# A minibinder on the helical face of a tetratricopeptide repeat protein

## The site and the starting design

The most distinctive residue of this site was a tyrosine on a target helix, which the starting binder met with aromatic and proline side chains and with a hydrogen bond from its own backbone. The target was a tetratricopeptide repeat protein from Actinomycetes; such repeats are pairs of helices that stack into a scaffold and commonly mediate protein-protein contacts. The structures and binding effects described here were all computed by a prediction model, and none was measured in a laboratory.

Target sequence: MAERRTDPARFHSARAETTGNTLMTTPSTDPDPTMEAIGRAVAEGHAGDTAAARRELLALWSAIGPTGDPLHRCSLAHYLADLYEDPAQALAWDIRALDAADALTDHRVQEHHATLQIAAFYPSLHLNLADDYRRLGSFTAATHHLTAARTHAPTLPNDAYGTMLRTALDQIAEAIAHQDTTKRPTSPGPTT

Starting binder sequence: MRDDDDEEFERAAREALKLFARFFPGLYEFLKPLLDRNKGNPDFYRWLIRFPAPFILEYQIRNR

Predicted starting complex, target first:
């Protein structure tokens, strides 16, 4: 049973071992309407209505405001960056995504479990920044973020997600070494 | 490149979607038609492998 659930087990909700929580009921069965709204808007962008998705995500960003839940802010900014072809716009949103993630971890908070889970998301955040800076010709900044992503890469799971991110990091490293500013098929963000 | 690698990406994307369905069933119903329309599209599969990560993160943080 549960042999297939690679995902919750991979993120080590520390806890899995004690309650069967992973297999049965969870406290998170309560809806999160903000995350559901984010997911719908992103899916609309993939259905081909990128402008509508961008408007909806921007409205959500504005509504939750600068004191909103940092997890919601991180998610919104991360997805918004993907809706811009202009790397300067994508960069602005990827910076906001990293800032929100840092707010969850960087105040010496005692939430060690949450810090471990957030650390596994850092390779994705830094990969996007490295790619944005590369496309803007800012290779020193791109290298800085590539290094940060690689520092966190050992936290990536051993599955298709982790493999894909590790591959993307290597490809971005090669592009930086060649000072290649072109958008690449393996760049993060929308490819359609 | 649509050899075993493409089939592996499709399998991984479907597994990510199954996980998503367990925790966000309303969104799953919205995403299911997109998967059907993007069958055989490796770029969509790559996107779908990454897409759930913020939702998985929320689940992990809230279930401490």
């Amino acid at each position: 049973m549960a042999e297939r659930r690679t995902d919750p087990a991979r993120f080590h909700s520390a806890r899995a071992e004690t309650t069967g929580n992973t297999l049965m009921t969870t406290p998170s069965t309560d809806p999160d309407p903000t995350m559901e709204a984010i997911g719908r808007a992103v899916a609309e962008g993939h259905a081909g209505d990128t402008a509508a998705a961008r408007r909806e995500l921007l409205a959500l960003w504005s509504a939750i405001g600068p004191t909103g839940d940092p997890l919601h802010r991180c998610s919104l900014a991360h997805y918004l960056a993907d809706l811009y072809e202009d790397p300067a716009q994508a960069l602005a949103w990827d910076i906001r995504a990293l800032d929100a993630a840092d707010a969850l971890t960087d105040h010496r908070v005692q939430e060690h479990h949450a810090t471990l889970q957030i650390a596994a998301f850092y390779p994705s955040l830094h990969l996007n920044l490295a790619d944005d800076y590369r496309r803007l010709g800012s290779f020193t900044a791109a290298t800085h973020h590539l290094t940060a992503a690689r520092t966190h890469a050992p936290t990536l799971p051993n599955d298709a997600y982790g493999t894909m991110l590790r591959t993307a990091l290597d490809q971005i490293a090669e592009a930086i070494a060649h000072q290649d500013t072109t958008k690449r098929p393996t760049s993060p963000g929308p490819t359609t | 490149m649509r050899d075993d690698d493409d089939e592996e990406f499709e399998r991984a994307a479907r597994e990510a979607l199954k996980l998503f369905a367990r925790f966000f069933p309303g969104l799953y119903e919205f995403l299911k038609p997109l998967l059907d329309r993007n069958k055989g599209n490796p770029d969509f599969y790559r996107w779908l492998i990454r897409f759930p990560a913020p939702f998985i993160l929320e689940y992990q943080i809230r279930n401490r």

The tyrosine is the target's Tyr79. In the starting model, Phe51, Pro54 and Phe55 of the binder's third helix lay against it, and the Phe51 backbone supplied the hydrogen bond. Around this center, binder helix 2 placed Leu27, Phe30 and Leu34 along the target's Gly39 to Ala47 helix, while Leu57 entered a pocket lined by target Leu71, Gln117, Ile118 and Phe121. Each step below was compared with the reference, meaning the best design up to that point.

## Trp47Thr, Arg50Leu and Tyr59Thr

Our calculations indicated that Trp47Thr, Arg50Leu and Tyr59Thr together strongly disfavored complex formation with the target, so the reference was kept. Trp47, on binder helix 3, had touched target Val42 and His46 and hydrogen-bonded to His46. Arg50 had hydrogen-bonded to Ser124 and Asn128 and lain against Tyr161, Met164 and Leu165. Tyr59 had no lasting contact. The triple variant gave no dependable pose, so its new contacts could not be read. Small threonine probably could not replace the broad surface of tryptophan, though the three mutations were not separated.

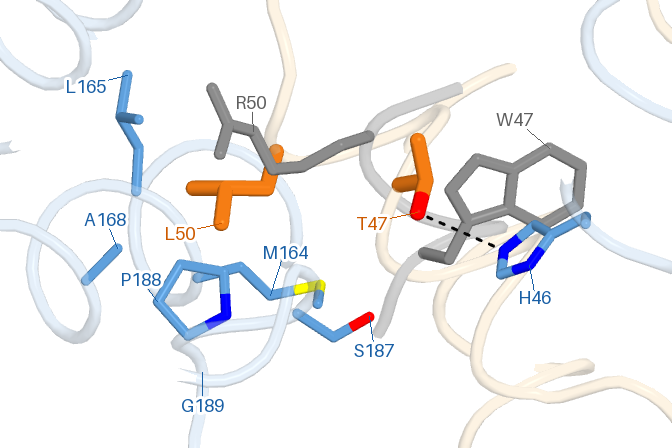
Close-up of Arg50Leu and Trp47Thr near target His46, Met164, Leu165 and Pro188, with the old side chains gray, the new ones orange and the target residues blue. Throughout, dashed lines are the polar contacts of just the one model drawn; the text counts only contacts that most of the models share.

## Arg22Glu and Gln60Glu

Arg22Glu with Gln60Glu, compared with the reference, was predicted to enhance affinity for the target, and both mutations were carried forward. Gln60, near the end of helix 3, had touched target Phe11 and Gln117. Glu60 kept Gln117, formed a salt bridge with Arg10 and hydrogen-bonded to His113. Glu22 only grazed His12. The pose shifted: Ile61 gained Leu104, while Arg62 lost its salt bridge with Asp32. The new pairing of opposite charges at Arg10 plausibly helped, although the mutations were tested together.

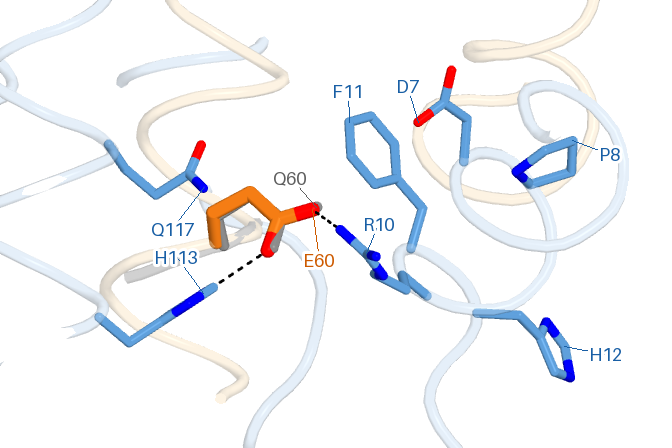
Close-up of Gln60Glu near target Arg10, Phe11, His113 and Gln117.

## Arg50Ser and Ile61Trp

Predicted affinity after Arg50Ser and Ile61Trp stood far below that of the reference, which was retained. Of Arg50's contacts with target Tyr161, Met164 and Leu165, Ser50 kept only Tyr161. Trp61 kept Ala114 and gained Arg108 but lost Leu104 and Ile118. Nearby, Ala53 lost Phe121 and Tyr161, while Phe24 gained Asp30. Serine was probably too short to cover the surface that arginine had reached; the share due to Trp61 remained unknown.

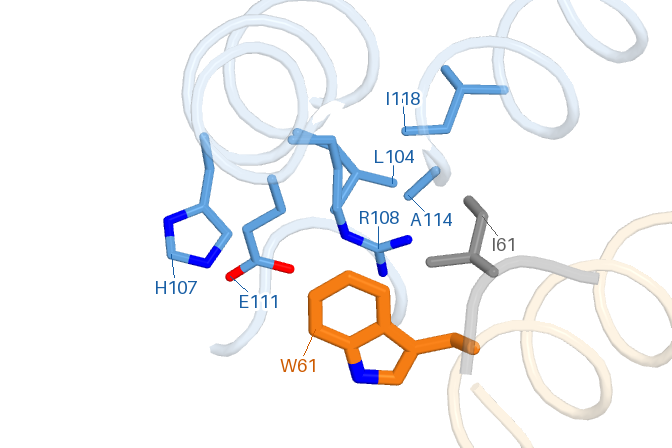
Close-up of Ile61Trp near target Leu104, Arg108, Ala114 and Ile118.

## Phe23Gln and Phe24Arg

According to the prediction, the Phe23Gln and Phe24Arg variant bound the target much worse than the reference, and neither mutation was kept. Phe23, at the end of helix 1, had rested on target Phe11 and His12. Phe24, in the loop that follows, had covered Pro31 and Met35. No reliable placement emerged for the variant. Its loss of two aromatic rings, replaced by polar or charged side chains, probably suited these largely nonpolar neighbors poorly.

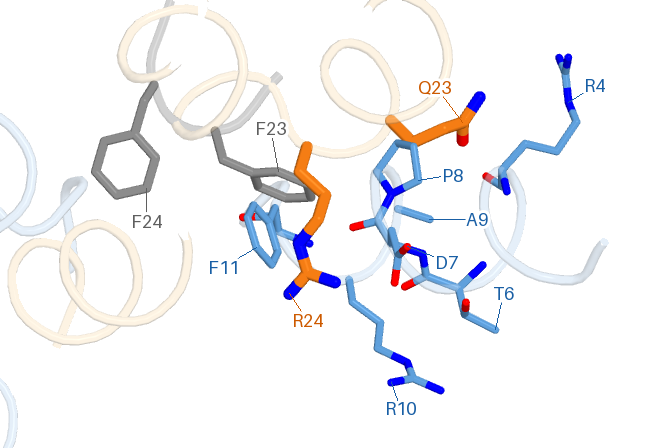
Close-up of Phe23Gln and Phe24Arg, with the variant laid onto the earlier design's pose, near target Pro8, Arg10 and Phe11.

## Ala16Met and Glu58Val

The predicted affinity change for Ala16Met with Glu58Val was a large decline from the reference, which stayed in place. Ala16, on helix 1, had made no steady contact, whereas Met16 reached target Pro8. Glu58, on helix 3, had sat near Asp32, an acid like itself, while touching Met35 and Leu71. Val58 kept the latter two. The pose shifted, Phe30 lost Glu44, and Ile61 exchanged Leu104 for Leu71. Removing the like charge might have been expected to help, so these contacts do not explain the size of the decline.

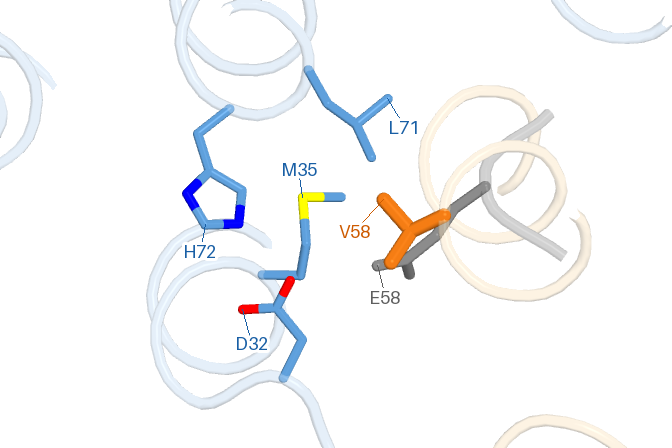
Close-up of Glu58Val near target Asp32, Met35, Leu71 and His72.

## Leu34Lys and Tyr59Gly

The predicted effect of Leu34Lys and Tyr59Gly on binding, judged against the reference, was a large reduction, and the reference stood. Leu34, on helix 2, had lain against target Ala43 and Ala47; Lys34 instead hydrogen-bonded to the Ala43 backbone. Tyr59 had touched Arg10 and Phe11 and hydrogen-bonded to the Arg10 backbone, all of which Gly59 lost. Leu57 also lost Phe121, and Ile61 lost Leu104. Glycine's lack of a side chain may account for part of the cost, but the two mutations were not isolated.

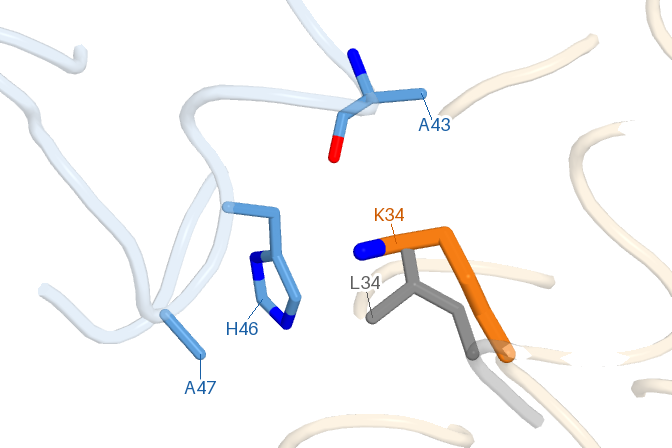
Close-up of Leu34Lys near target Ala43, His46 and Ala47.

## Glu15Arg and Ala53Lys

Our calculations indicated that Glu15Arg with Ala53Lys strongly disfavored complex formation with the target, and the reference did not change. Glu15, on helix 1, had no steady contact. Ala53, on helix 3, had fitted against target Phe121 and Tyr161. The model found no trustworthy pose for the pair, so the fate of those contacts is unknown, and nothing in the structure shows which mutation was responsible.

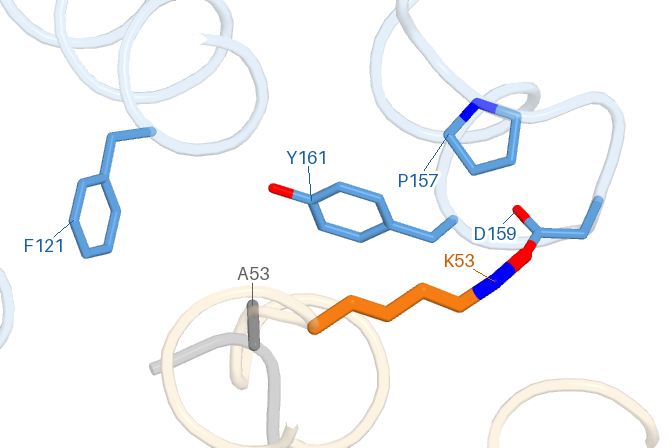
Close-up of Ala53Lys near target Phe121, Pro157, Asp159 and Tyr161.

## Phe9Tyr and Arg50Trp

Phe9Tyr with Arg50Trp, compared with the reference, was predicted to enhance affinity for the target, and the pair became part of the reference. Tyr9, on helix 1, kept the contact with target Met164 that Phe9 had made. Position 50 changed partners: Arg50 had touched Tyr161, Met164 and Leu165, whereas Trp50 covered His78, Tyr79, Asp82 and Pro188 and hydrogen-bonded to Ser124. Ile61 lost Ile118. Tryptophan's large aromatic surface probably suited the rings of His78 and Tyr79, though Phe9Tyr may have contributed.

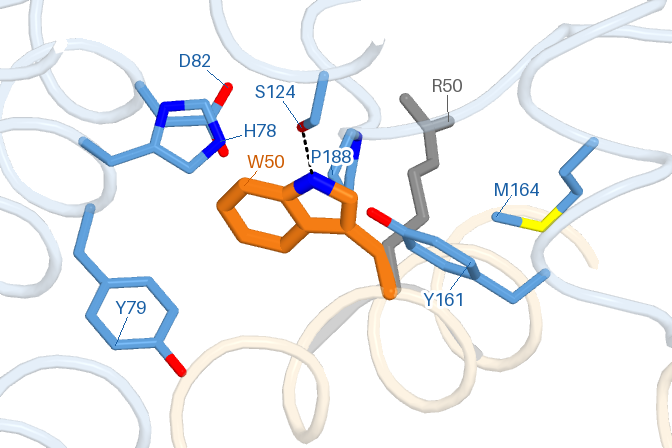
Close-up of Arg50Trp near target His78, Tyr79, Asp82, Ser124 and Pro188.

## Tyr9Ile and Leu57Gln

Predicted affinity after Tyr9Ile and Leu57Gln stood below that of the reference, so neither was adopted. Ile9 lost target Met164. Leu57 had filled the pocket of Leu71, Gln117, Ile118 and Phe121, but Gln57 held only Phe121. The pose shifted; Trp47 lost Val42 and its hydrogen bond to His46, and Phe24 lost Glu36. The backbones of Gly26 and Leu27 gained hydrogen bonds to Asp30, and Phe44 gained His46. Polar glutamine was probably a poor match for a mostly hydrophobic pocket.

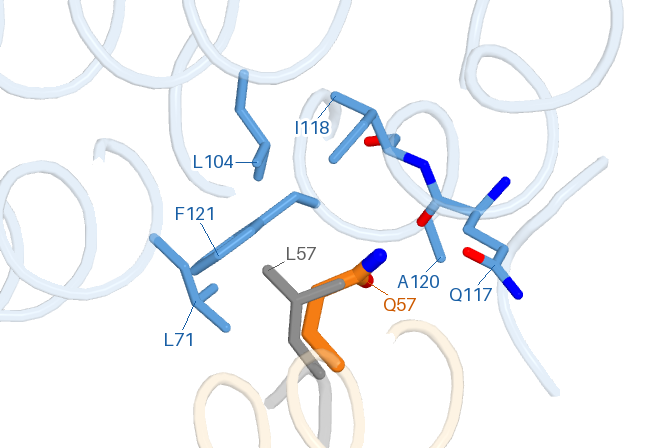
Close-up of Leu57Gln near target Leu71, Gln117, Ile118 and Phe121.

## Arg2Ser, Ala21Gly and Glu60Lys

According to the prediction, the variant with Arg2Ser, Ala21Gly and Glu60Lys bound the target much worse than the reference, which was left as it was. Positions 2 and 21, on helix 1, had no steady contacts before or after. Lys60 kept target Gln117 and the backbone hydrogen bond to His113, but the side chain's own hydrogen bond to His113 was gone. Hydrogen bonds from Trp47 to His46 and from Trp50 to Ser124 also disappeared, as did Pro54's contact with Ser75, while Phe44 gained His46. Reversing the charge at position 60 probably contributed to the loss.

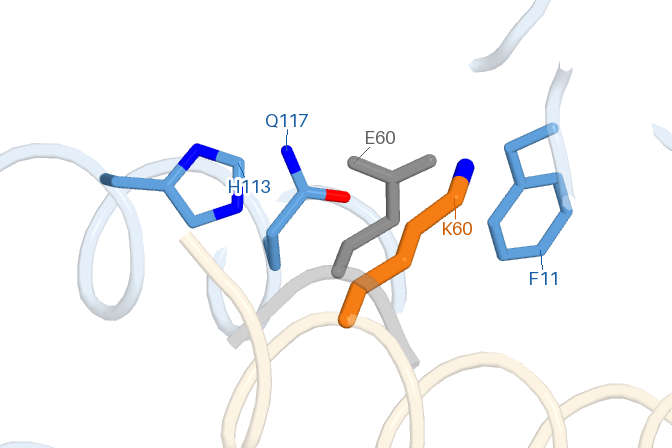
Close-up of Glu60Lys near target Phe11, His113 and Gln117.

## Leu27Phe and Tyr59Trp

The predicted affinity change for Leu27Phe with Tyr59Trp was a large decline from the reference, and both were dropped. Leu27, at the start of helix 2, had touched target Gly39 and Arg40, and Tyr59 had touched Phe11. The variant yielded no dependable pose. Both new side chains were larger than those they replaced, and one or both may have lacked room.

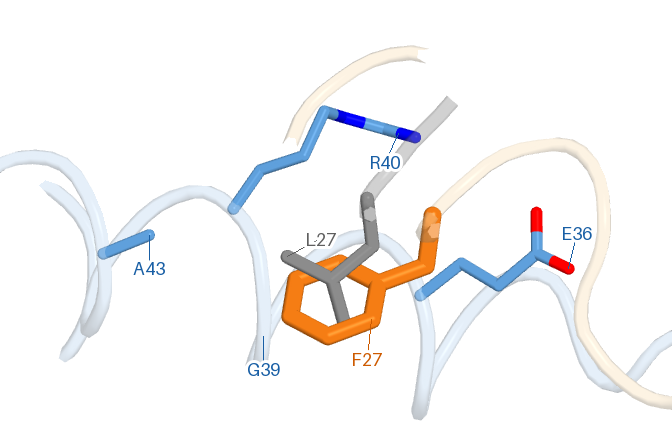
Close-up of Leu27Phe near target Glu36, Gly39, Arg40 and Ala43.

## Lys18Arg and Phe23Tyr

The predicted effect of Lys18Arg and Phe23Tyr on binding, judged against the reference, was a reduction, and the reference was kept. Lys18, on helix 1, had made only slight contact with target Pro8, which Arg18 lost. Phe23 had rested on Phe11 and His12, but Tyr23 merely brushed Pro31. Phe24 lost Glu36, and Trp47 lost Val42 and its hydrogen bond to His46, while Phe44 gained His46. The added polar hydroxyl may have fitted less well beside Phe11.

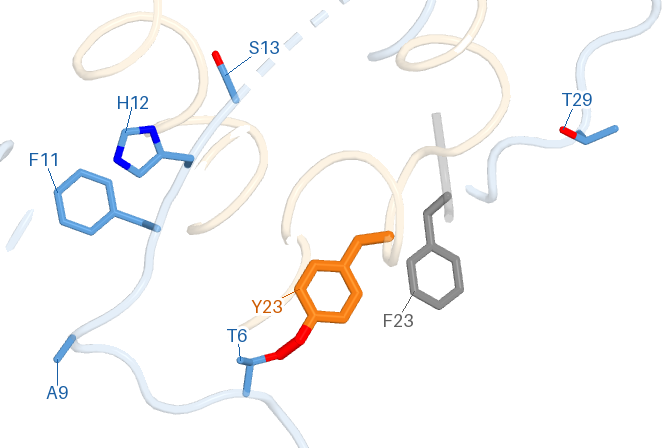
Close-up of Phe23Tyr near target Phe11, His12 and Thr29.

## Arg46Met, Glu58Val and Arg64Asn

Our calculations indicated that Arg46Met, Glu58Val and Arg64Asn together strongly disfavored complex formation with the target, and none was carried forward. Arg46, early in helix 3, had touched target Met164 and Thr191 and hydrogen-bonded to the Pro190 backbone; Met46 kept only Met164. Val58 again held Met35 and Leu71, and Asn64 made slight contact with His113 and Gln117. In a shifted pose, Tyr9 lost Met164, Phe24 lost Glu36 and Leu34 lost Ala47. Phe44 gained His46, and Ile61 gained Leu71 and Ile118. The contacts do not show which mutation did the damage.

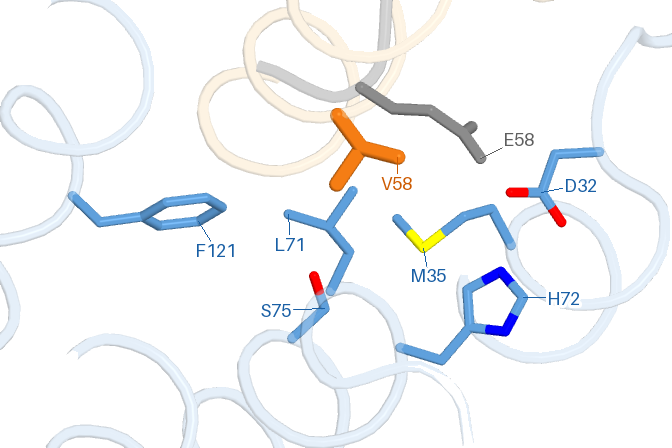
Close-up of Glu58Val near target Asp32, Met35, Leu71 and Phe121.

## Phe24Tyr, Arg46Met and Pro52Ala

Phe24Tyr, Arg46Met and Pro52Ala, compared with the reference, were predicted to enhance affinity for the target, and all three were carried forward. Phe24 had touched target Pro31 and Glu36. Tyr24 kept both, added Asp32 and Met35, and hydrogen-bonded to the Asp32 backbone. Met46 gave up Thr191 and the Pro190 hydrogen bond but gained Pro188. Position 52 had no steady contact. Tyr9 gained Ala160, Trp50 exchanged its hydrogen bond to Ser124 for one to His78, Trp47 lost Val42 and Ile49 lost Ala160. Tyrosine probably helped by keeping the ring and adding a polar group, though its share was not isolated.

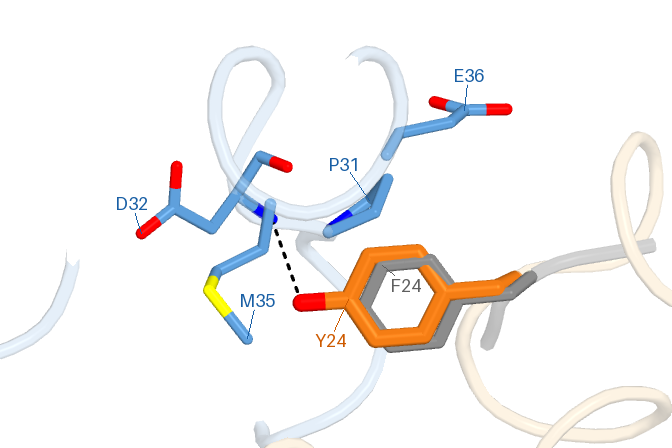
Close-up of Phe24Tyr near target Pro31, Asp32, Met35 and Glu36.

## Ala53Arg and Arg62Ser

Predicted affinity after Ala53Arg and Arg62Ser stood level with that of the reference, which was not replaced. Arg53 kept target Phe121 and Tyr161. Arg62, near the end of helix 3, had formed salt bridges with Asp32 and Asp69; Ser62 lost both and only grazed Pro27. Pro54 gained Ser75, and Trp50 lost its hydrogen bond to His78. The salt bridges may have added little net benefit, since charged groups give up favorable contacts with water to pair.

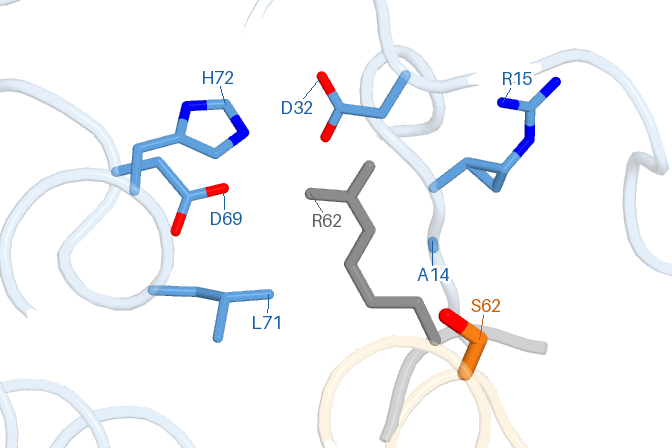
Close-up of Arg62Ser near target Asp32, Asp69, Leu71 and His72.

## Asp43Glu, Phe44Tyr and Phe55Leu

According to the prediction, the variant with Asp43Glu, Phe44Tyr and Phe55Leu bound the target worse than the reference, so the reference remained. All three positions are on helix 3. Leu55 kept target Met35 and Gly39 but lost Tyr79. Tyr44 still touched His46, and Glu43 lost a slight contact with Pro188. The pose shifted, costing Tyr24 its contacts with Pro31 and Asp32 and its hydrogen bond. The backbones of Gly26 and Leu27 gained hydrogen bonds to Glu36, and Leu57 gained Ala120. Leucine's lack of an aromatic ring to set against Tyr79 was a likely contributor.

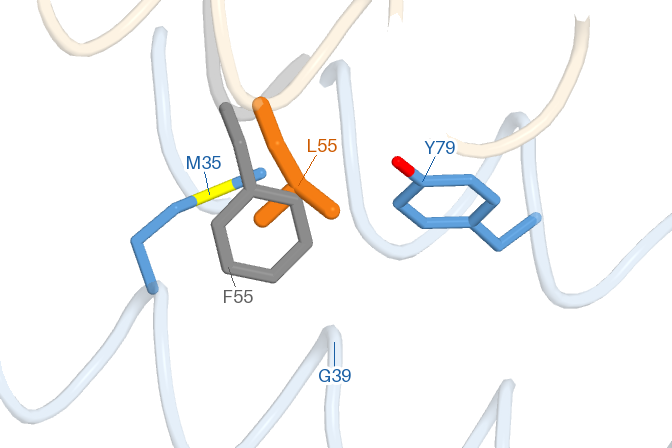
Close-up of Phe55Leu near target Met35, Gly39 and Tyr79.

## Leu34Glu, Ala53Arg and Glu58Val

The predicted affinity for Leu34Glu, Ala53Arg and Glu58Val showed no clear departure from the reference, which was retained. Glu34 made only slight contact with target Ala47, where Leu34 had rested. Arg53 kept Tyr161 but exchanged Phe121 for Pro157, and Val58 held Met35 and Leu71. In a shifted pose, Leu57 gained Ala120, and Ile61 gained Leu71 and Gln117. Tyr24 lost Pro31 and its hydrogen bond to Asp32, and Trp47 lost its hydrogen bond to His46. Gains and losses may simply have balanced.

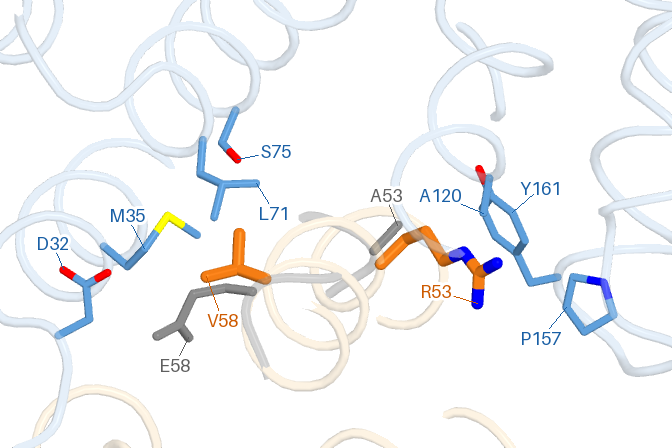
Close-up of Glu58Val and Ala53Arg near target Asp32, Met35, Leu71, Pro157 and Tyr161.

## Ala53Arg and Arg64Asn

The predicted effect of Ala53Arg and Arg64Asn on binding, judged against the reference, was neutral, and neither was adopted. Arg53 kept target Tyr161 but lost Phe121. Asn64, in the C-terminal loop, made firmer contact with His113 than Arg64 had. Tyr24 gained Asp30 but lost Met35 and its hydrogen bond to Asp32; Arg62 gained Pro31, and Trp50 lost its hydrogen bond to His78. Small gains probably offset small losses here as well.

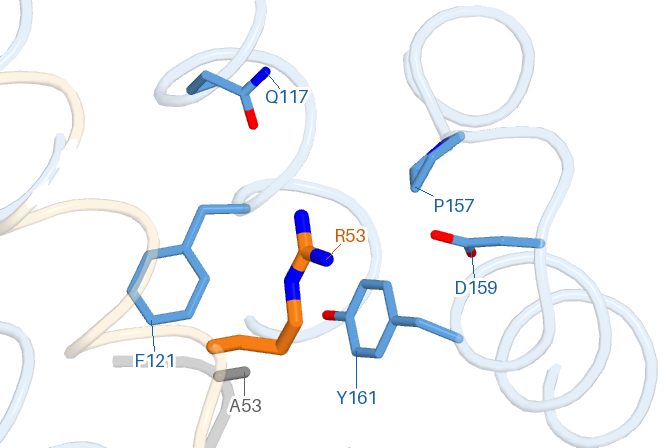
Close-up of Ala53Arg near target Gln117, Phe121, Pro157 and Tyr161.

## The final design

The best design overall was the one reached with Phe24Tyr, Arg46Met and Pro52Ala, which also carried Phe9Tyr, Arg22Glu, Arg50Trp and Gln60Glu. Its predicted binding was far better than that of the starting design, and its modelled interface was confident.

Final binder sequence: MRDDDDEEYERAAREALKLFAEFYPGLYEFLKPLLDRNKGNPDFYMWLIWFAAPFILEYEIRNR

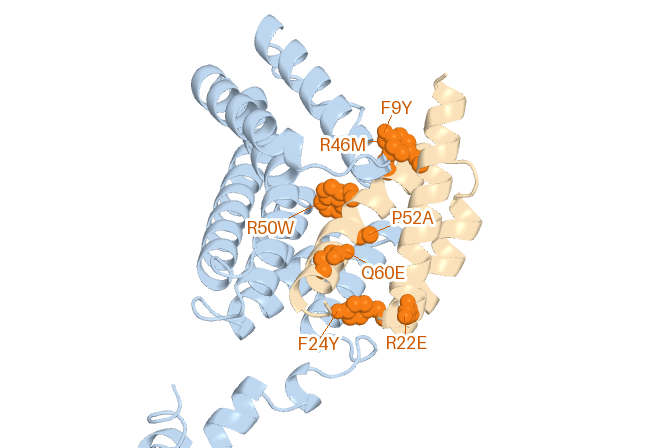
The whole final complex, with the target pale blue, the binder pale orange and the side chains that differ from the start shown as orange spheres.

## What this target wants from a binder

The predictions favor a third helix that presents a nearly continuous hydrophobic and aromatic face. At its center, Phe51, Pro54 and Phe55 surround target Tyr79. Position 55 appears to want an aromatic ring, and position 57 a nonpolar side chain for the pocket of Leu71, Ile118 and Phe121, although the leucine and glutamine tested there came with other mutations. Tryptophan is favored at position 50, beside His78 and Tyr79; leucine and serine appeared only in variants that fared far worse. Trp47, next to His46, is best kept.

At the junction of helices 1 and 2, the predictions favor phenylalanine at position 23 and tyrosine at position 24, where a ring and a polar group can serve Pro31, Met35 and the Asp32 backbone together. Leucine at position 27 looks safer than phenylalanine. At position 60, near His113, an acid is favored and lysine is best avoided. Tyr59 also merits caution, since threonine, glycine and tryptophan each appeared in a much weaker variant, always with company.

Other positions look more tolerant. Arginine at position 53 was neutral in three combinations, while lysine appeared only in a failed pair. Arg62 could lose its salt bridges without a predicted penalty. Leu34 gave mixed results, with glutamate in a neutral variant and lysine in a poor one. Glu58Val was neutral once and part of a large decline twice, so removing that like charge near Asp32 is not a dependable improvement. Met46 likewise appeared in both a poor and an improved variant, and its own effect remains open.